Q: The target is the bacterial transcriptional antiterminator Rof: MSHPSDPYTPINCEFHDVLEATATRRTEAVIRFLDDDGATQERETRIVTLSARDGVEYAELGTGERIRLDRLIAVGGSVLADFAPPA

The starting design is a 92-residue minibinder: HLTAKDINFRNGTLIFEDGREIPVASAEEIFRRIGVPASPAPTSAVRRHGVIYALFEVEDKNGIRYKIKIAAREKGSKSSYPRPRAWLRRLN

Folding the sequences together gives this model.
């Protein structure tokens, strides 16, 4: 998990593709992530879209929040830490 | 500058909003199936770990708008990313 002040680290492509599928299906899911203070947060919402700016990627949630992909802990039953680190 | 033909999408999978998956031979087949130009320009692209993710926002002749994300290994990369994937959803 990345600390809020850390540089962005691209996530495993297969976990990214889980996020893309979630957004495409418009599936409401329990999304767990680290906030700017490093505290774990949880939302039951959908991913509106995935976006990128200056090489940093975000999940835009149905709540209006933009979450760096490397701050995500889990989406539904898929846990980022269970996927291999990027090669 | 980057176009759909620059993406090495051969024998990939197209994934629909309901989760249905079909094989498609090329990115051009995806655009042909929805009735848009065979080689539209992506609105954005991101490269991560030897994989290109290209986003297309396109409109068919009937005014139906689509968002398509296409993912494929970059030529020459050593990525273990499987066969190419595309996610298609209707915007309107």
């Amino acid at each position: 998990m990345s600390h809020p002040s850390d540089p962005y680290t691209p996530i495993n492509c297969e976990f990214h593709d889980v996020l893309e599928a979630t957004a495409t299906r418009r599936t409401e899911a329990v999304i767990r992530f680290l906030d700017d203070d490093g505290a774990t947060q949880e939302r039951e919402t959908r991913i509106v879209t995935l976006s990128a700016r200056d090489g940093v990627e975000y999940a835009e949630l149905g709540t209006g929040e933009r979450i760096r992909l490397d701050r995500l802990i889990a989406v539904g039953g898929s846990v980022l830490a269970d996927f291999a680190p990027p090669a | 500058h980057l176009t759909a033909k620059d993406i090495n999408f051969r024998n990939g999978t197209l994934i629909f909003e309901d989760g249905r998956e079909i094989p498609v031979a090329s990115a051009e087949e995806i655009f042909r199936r929805i009735g848009v130009p065979a080689s539209p320009a992506p609105t954005s692209a991101v490269r991560r770990h030897g994989v290109i993710y290209a986003l297309f926002e396109v409109e068919d002749k009937n005014g139906i708008r689509y968002k398509i994300k296409i993912a494929a290994r970059e030529k020459g990369s050593k990525s273990s990313y499987p066969r190419p994937r595309a996610w298609l959803r209707r915007l309107n």

Where do they meet?

A: The binder's strands and loops cover a helical stretch of Rof, from Cys13 to Arg25. The target's Glu14, Asp17 and Glu20, along with Glu57 on a nearby strand, make much of this site acidic, while its Arg25 and Arg26 form a positive edge. Every structure and outcome here is computed, with none measured in a lab.

Q: How does the candidate with F16T compare with the start?

A: It comes out ahead in the prediction, and the edit is kept. Binder position 16, on the first strand, only grazes target Thr24 as either phenylalanine or threonine, so the contacts don't explain the gain.

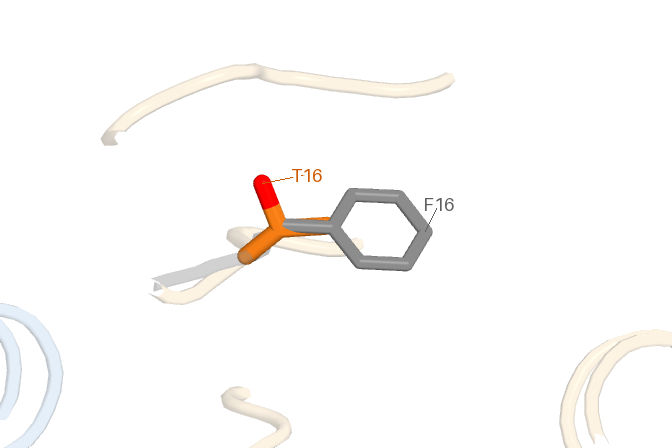
F16T is shown with the old side chain gray and the new one orange; target residues, blue in close-ups, are too distant to appear here. Each close-up shows one of several predicted models, with close polar atoms joined by dashes; the text counts only contacts that most of the models share.

Q: What about adding I15L+E17D?

A: The calculation favors the pair, and both carry forward. On the binder's first strand, Ile15 only brushes target Thr24, whereas Leu15 rests against target Ala21, Thr24 and Arg25. The binder's shorter loop residue Asp17 keeps the salt bridge to target Arg26 and adds contact with Thr24. A closer fit may explain the gain, though neither edit is tested alone.

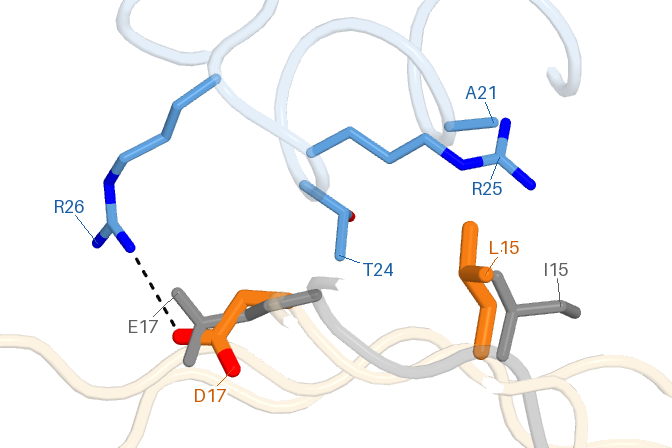
I15L+E17D is shown with target Ala21, Thr24, Arg25 and Arg26.

Q: How does V46D+R48Q+Y81Q+R85K fare?

A: It falls far behind the best design so far. Binder Gln48 reaches the backbone of target Gly55 but gives up arginine's salt bridge to Glu57 and hydrogen bond to His16. Binder Gln81 loses tyrosine's hold on target Cys13 and Asp17, and binder Lys85 bridges to target Asp17 but not Glu14. Binder position 46 stays peripheral. Several losses probably add up.

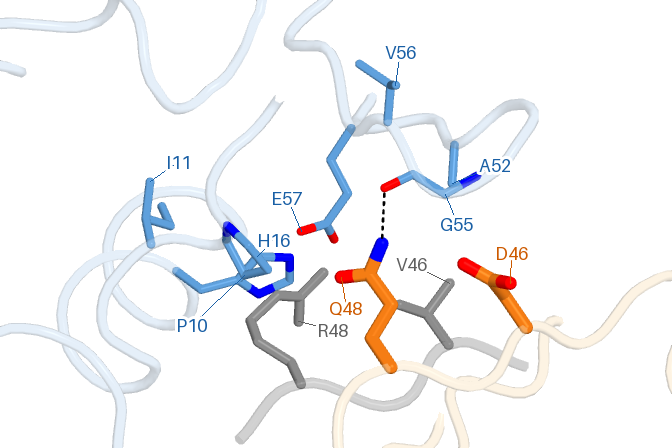
V46D+R48Q is shown with target residues including His16, Ala52, Gly55 and Glu57.

Q: And W87F?

A: The calculation strongly disfavors it. On the binder's sixth strand, the smaller ring still lies against target Asp17 and Glu20 but trades Thr24 for Ala21. Elsewhere, binder His49, Tyr53 and Arg85 lose polar links to target Pro10, Asp17 and Glu14, respectively, suggesting that tryptophan helps seat this version of the interface.

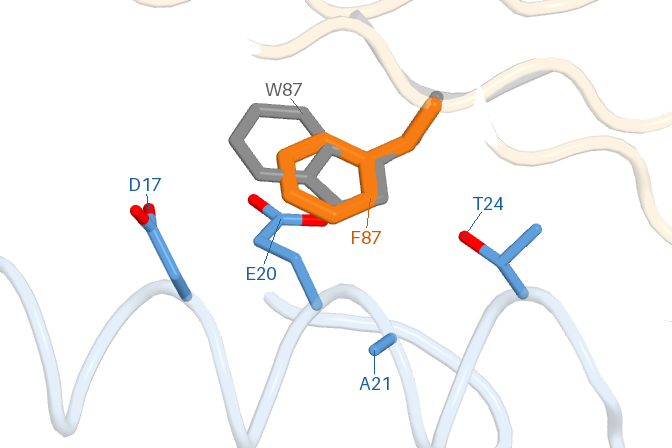
W87F is shown with target Asp17, Glu20, Ala21 and Thr24.

Q: What does E21Q do?

A: The prediction is essentially unchanged, and the edit is not kept. Glu21, on the binder's second strand, forms a salt bridge with target Arg25, which neutral glutamine hardly reaches. That charge pair seems to contribute little.

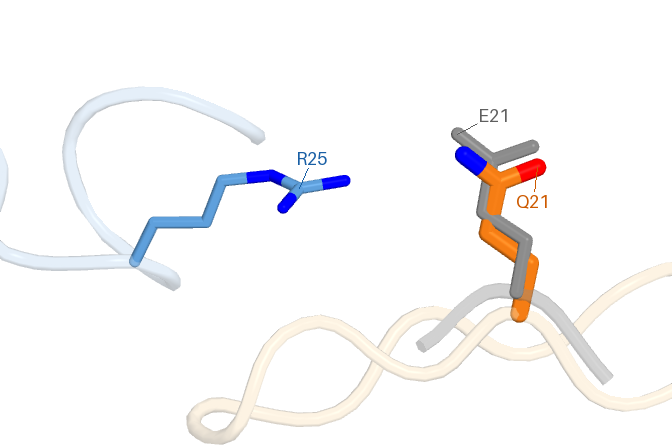
E21Q is shown beside target Arg25.

Q: What happens with D17Q+V51M+W87T+R89W?

A: It is predicted to diminish binding sharply. The replaced side chains supply a salt bridge to target Arg26, packing along the target helix, and hydrogen bonds from binder Arg89 to the backbone of target Ala23 and Val48. The candidate cannot be placed reliably, so its new contacts are unknown and no single edit can be blamed.

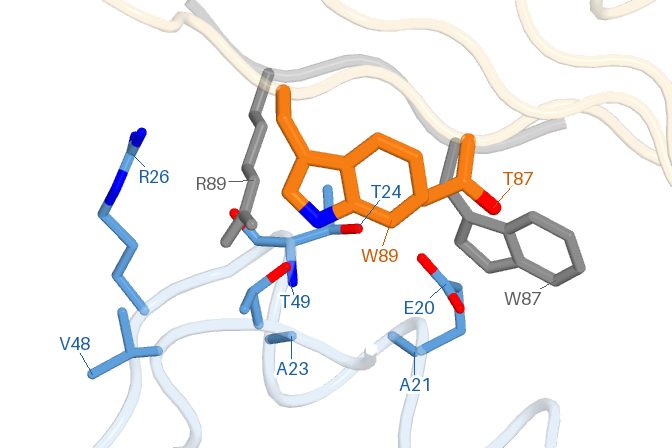
W87T+R89W, laid onto the earlier design's pose, is shown with target residues including Glu20, Ala23, Thr24 and Val48.

Q: How about Y81F?

A: It comes out far behind in the prediction. The binder's loop residue Tyr81 lies against target Cys13 and Asp17 and hydrogen-bonds to that aspartate. Phenylalanine lacks only the hydroxyl, yet no dependable binding arrangement emerges, which suggests that this hydrogen bond is an anchor.

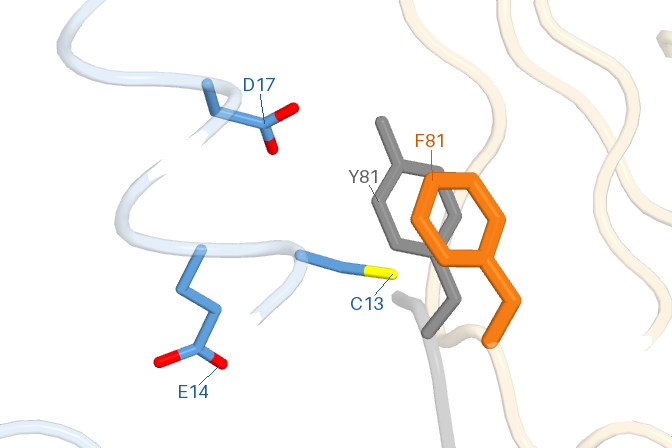
Y81F is shown with target Cys13, Glu14 and Asp17.

Q: What is the result of R48D?

A: This edit is heavily disfavored by the calculation. Arg48, on the binder's third strand, touches target Cys13, hydrogen-bonds to His16 and pairs with Glu57. With aspartate, the binder's placement is uncertain. A short, negative side chain would plausibly lose that reach and repel the target's glutamate.

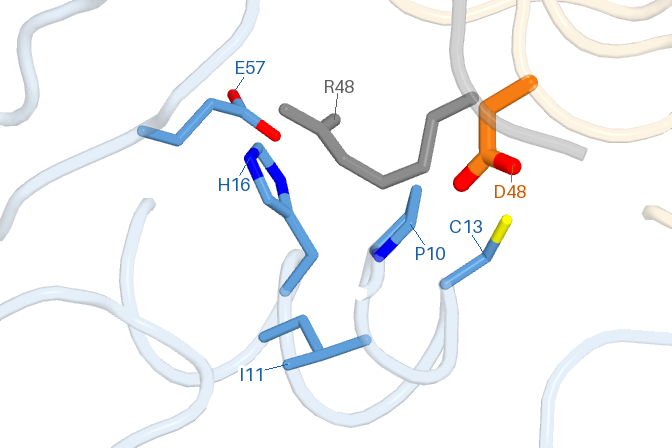
R48D is shown with target Pro10, Ile11, Cys13, His16 and Glu57.

Q: Where does Y53N+K69V+R85N+L91H land?

A: Behind the best design so far in the prediction. Binder Asn53 loses tyrosine's hydrogen bond to target Asp17, and binder Asn85 loses the salt bridges to target Glu14 and Asp17. Binder Val69 still touches target Glu20, without lysine's charge pairing, while position 91 makes no lasting contact either way. Binder Arg89 also loses its bonds to the target backbone. The thinner polar network is a likely cause.

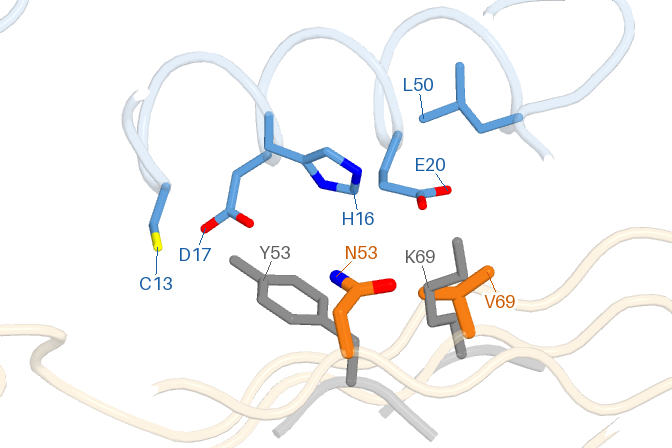
Y53N+K69V is shown with target Cys13, His16, Asp17, Glu20 and Leu50.

Q: And E21D+Y81W?

A: Predicted binding diminishes greatly. The candidate has no trustworthy placement, leaving the old links to target Arg25, Cys13 and Asp17 in doubt. Since binder position 21 tolerates glutamine and position 81 is sensitive even to phenylalanine, the bulky tryptophan is the likelier cause, though the pair doesn't isolate it.

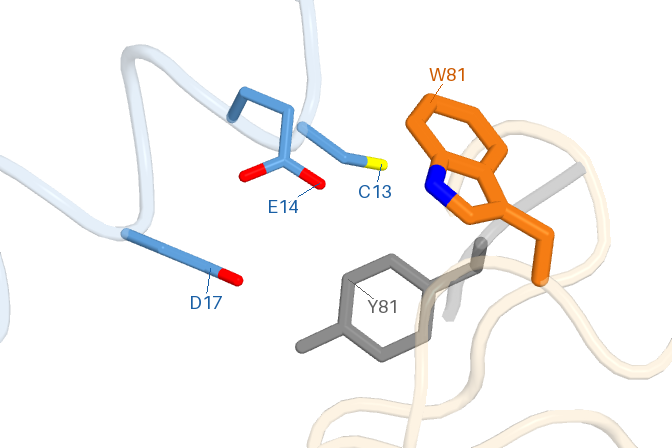
Y81W, laid onto the earlier design's pose, is shown with target Cys13, Glu14 and Asp17.

Q: What comes of G19N+Y53R+Y81T+R90D?

A: The calculation disfavors it by a wide margin. There are new bonds: binder Asn19 hydrogen-bonds to target Arg25, and binder Arg53 and Asp90 form salt bridges with target Asp17 and Arg26, respectively. But binder Thr81 loses tyrosine's contacts, and binder Leu15 pulls away from target Thr24 and Arg25. Those losses apparently outweigh the additions.

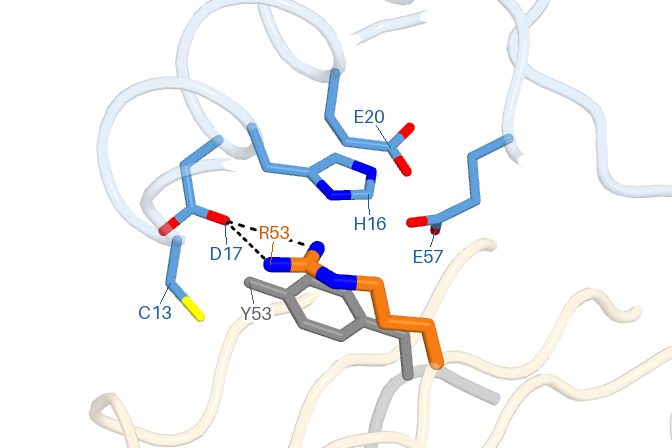
Y53R is shown with target Cys13, His16, Asp17, Glu20 and Glu57.

Q: How does T13A do?

A: It ends up far behind in the prediction. Thr13, on the binder's first strand, has no consistent contact with the target, yet the alanine candidate cannot be positioned with confidence. The contacts don't explain this; threonine may support the binder's own sheet.

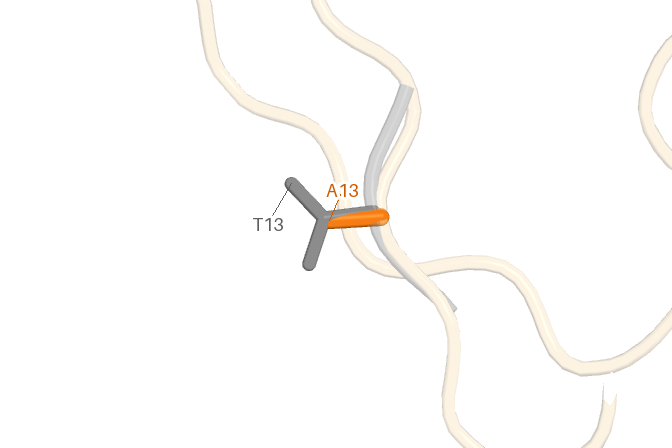
T13A is shown with no target residue near enough to draw.

Q: What about T16F+Y53R+K69V+W87F?

A: This combination is predicted to boost binding and becomes the best design so far. On the binder's fourth strand, Arg53 replaces tyrosine's hydrogen bond to target Asp17 with a salt bridge, and hydrogen-bonds to target His16 and the Cys13 backbone. Binder Phe87 spans target Asp17, Glu20, Ala21 and Thr24. Binder Val69 keeps contact with target Glu20 without the salt bridge, and the restored Phe16 still only skims target Thr24.

Nearby, binder Arg48 shifts from target Cys13 and His16 toward Pro10 and Gly55, while target Glu14 loses its bridge to binder Arg85 and meets binder Pro82. Arginine seems well suited to the acidic helix, but no edit earns sole credit. W87F alone is strongly disfavored, so its effect appears to depend on its neighbors.

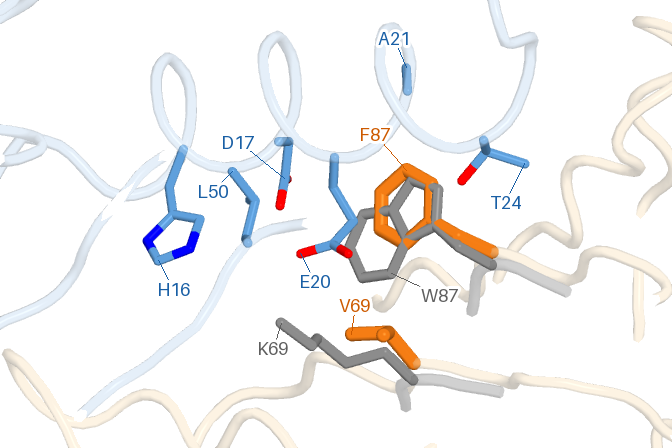
K69V+W87F is shown with target His16, Asp17, Glu20, Ala21, Thr24 and Leu50.

Q: From there, what does R48N+Y81L do?

A: It comes out behind in the prediction. Binder Asn48 still touches target Pro10, but makes a hydrogen bond to Glu57 in place of the salt bridge and loses the link to Gly55. Binder Leu81 keeps none of tyrosine's contacts with target Cys13 and Asp17. Either edit could account for the decline.

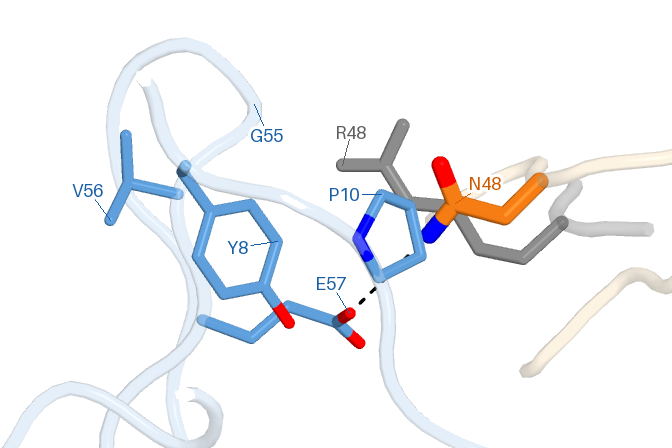
R48N is shown with target Tyr8, Pro10, Gly55, Val56 and Glu57.

Q: How does H49F+R53H+P82H+R90E compare?

A: It is strongly disfavored by the calculation. Binder His53 holds on to target His16 but loses arginine's bonds to Asp17 and Cys13. In the binder's loops, Phe49 trades target Cys13 for Ala87, and His82 lets go of target Glu14. Binder Glu90 retains the hydrogen bond to target Arg26, which comes from the binder's backbone. A looser grip on the helix probably explains the result.

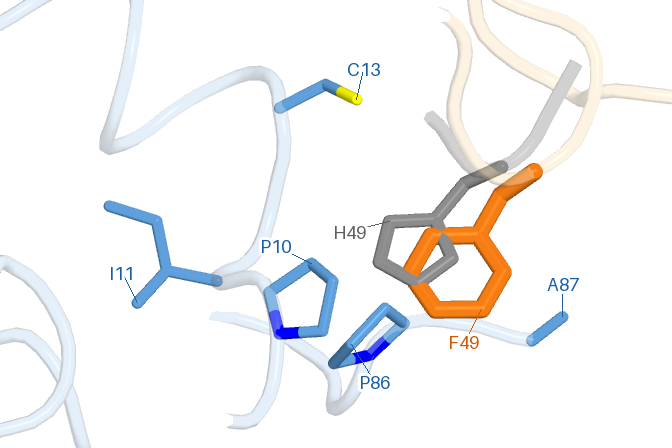
H49F is shown with target Pro10, Ile11, Cys13, Pro86 and Ala87.

Q: And R53L?

A: The edit is predicted to diminish binding greatly. Leucine still lies against target His16, but its nonpolar side chain cannot make the salt bridge to target Asp17 or the hydrogen bonds to His16 and Cys13. Binder His49 also loses touch with target Cys13. This single edit suggests that arginine's charged tip matters greatly in this design.

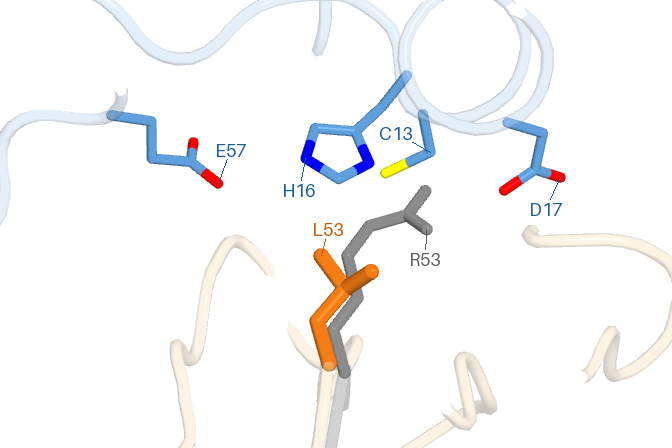
R53L is shown with target Cys13, His16, Asp17 and Glu57.

Q: What happens with L15H+D17E+V69A+A71L?

A: The prediction puts it far behind. No reliable complex emerges, so only the old contacts are known: binder Leu15 and Asp17 sit around target Thr24, binder Val69 meets target Glu20, and binder Ala71 grazes target Asp17. Lost packing or crowding by the new leucine is possible, but the effects cannot be separated.

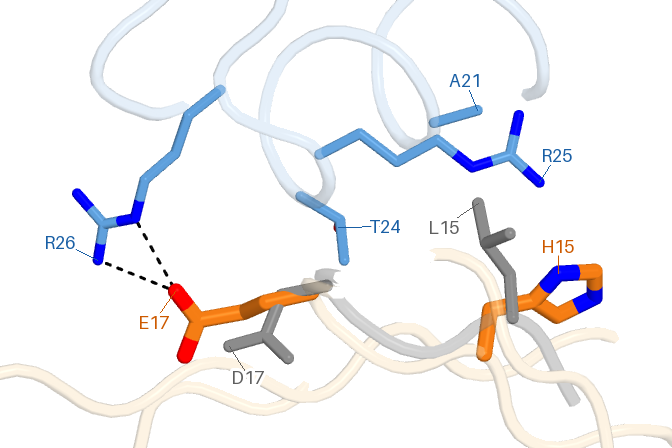
L15H+D17E is shown with target Ala21, Thr24, Arg25 and Arg26.

Q: How does R48Y fare?

A: The calculation disfavors it. Tyrosine preserves the contact with target Pro10 and the hydrogen bond to the Gly55 backbone, but merely rests against Glu57, where arginine forms a salt bridge. Positive charge is probably what is missing.

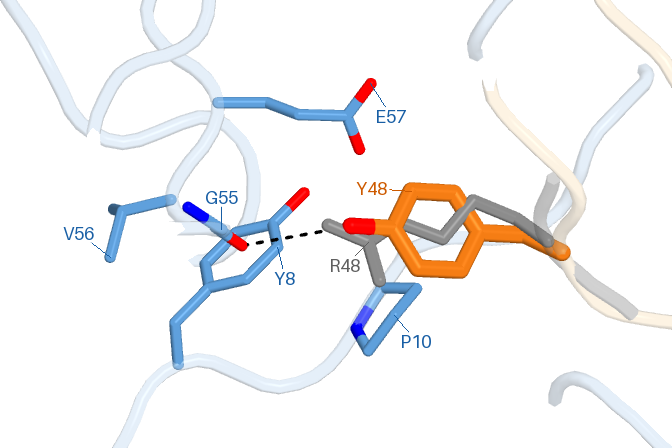
R48Y is shown with target Tyr8, Pro10, Gly55, Val56 and Glu57.

Q: Which design ranks highest overall?

A: The one carrying I15L+E17D+Y53R+K69V+W87F, with binder position 16 back at phenylalanine. It comes out far ahead of the start, with a confidently predicted interface: HLTAKDINFRNGTLLFDDGREIPVASAEEIFRRIGVPASPAPTSAVRRHGVIRALFEVEDKNGIRYKIVIAAREKGSKSSYPRPRAFLRRLN

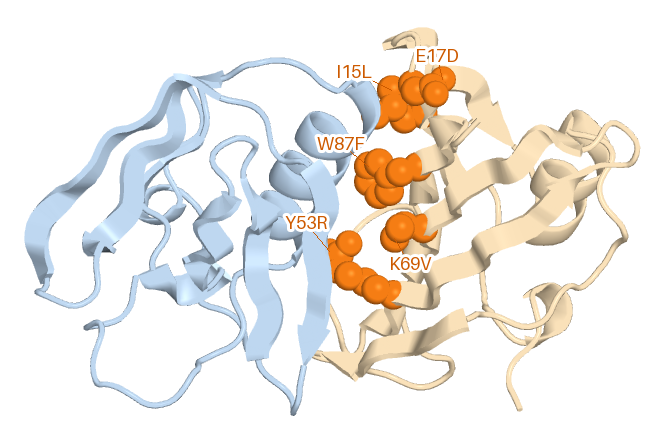
The whole final complex is shown with the target pale blue, the binder pale orange and side chains that differ from the start as orange spheres.

Q: What does this target want from a binder?

A: The predictions favor long, positive side chains facing its acids: binder Arg48 at target Glu57, and binder Arg53 at target Asp17. They also favor binder Tyr81, whose hydroxyl can bond to that same aspartate. Farther along the helix, the favored design packs binder Leu15 and Phe87 against target Ala21 and Thr24, pairs binder Asp17 with target Arg26, and keeps binder Arg89 bonded to the target backbone. Salt bridges from binder positions 21 and 69 appear less important.

The predictions argue against removing or reversing the charge at binder position 48, putting leucine at 53, or replacing Tyr81. They also favor keeping binder Thr13 despite its lack of target contact, and they support Phe87 only alongside its accompanying edits.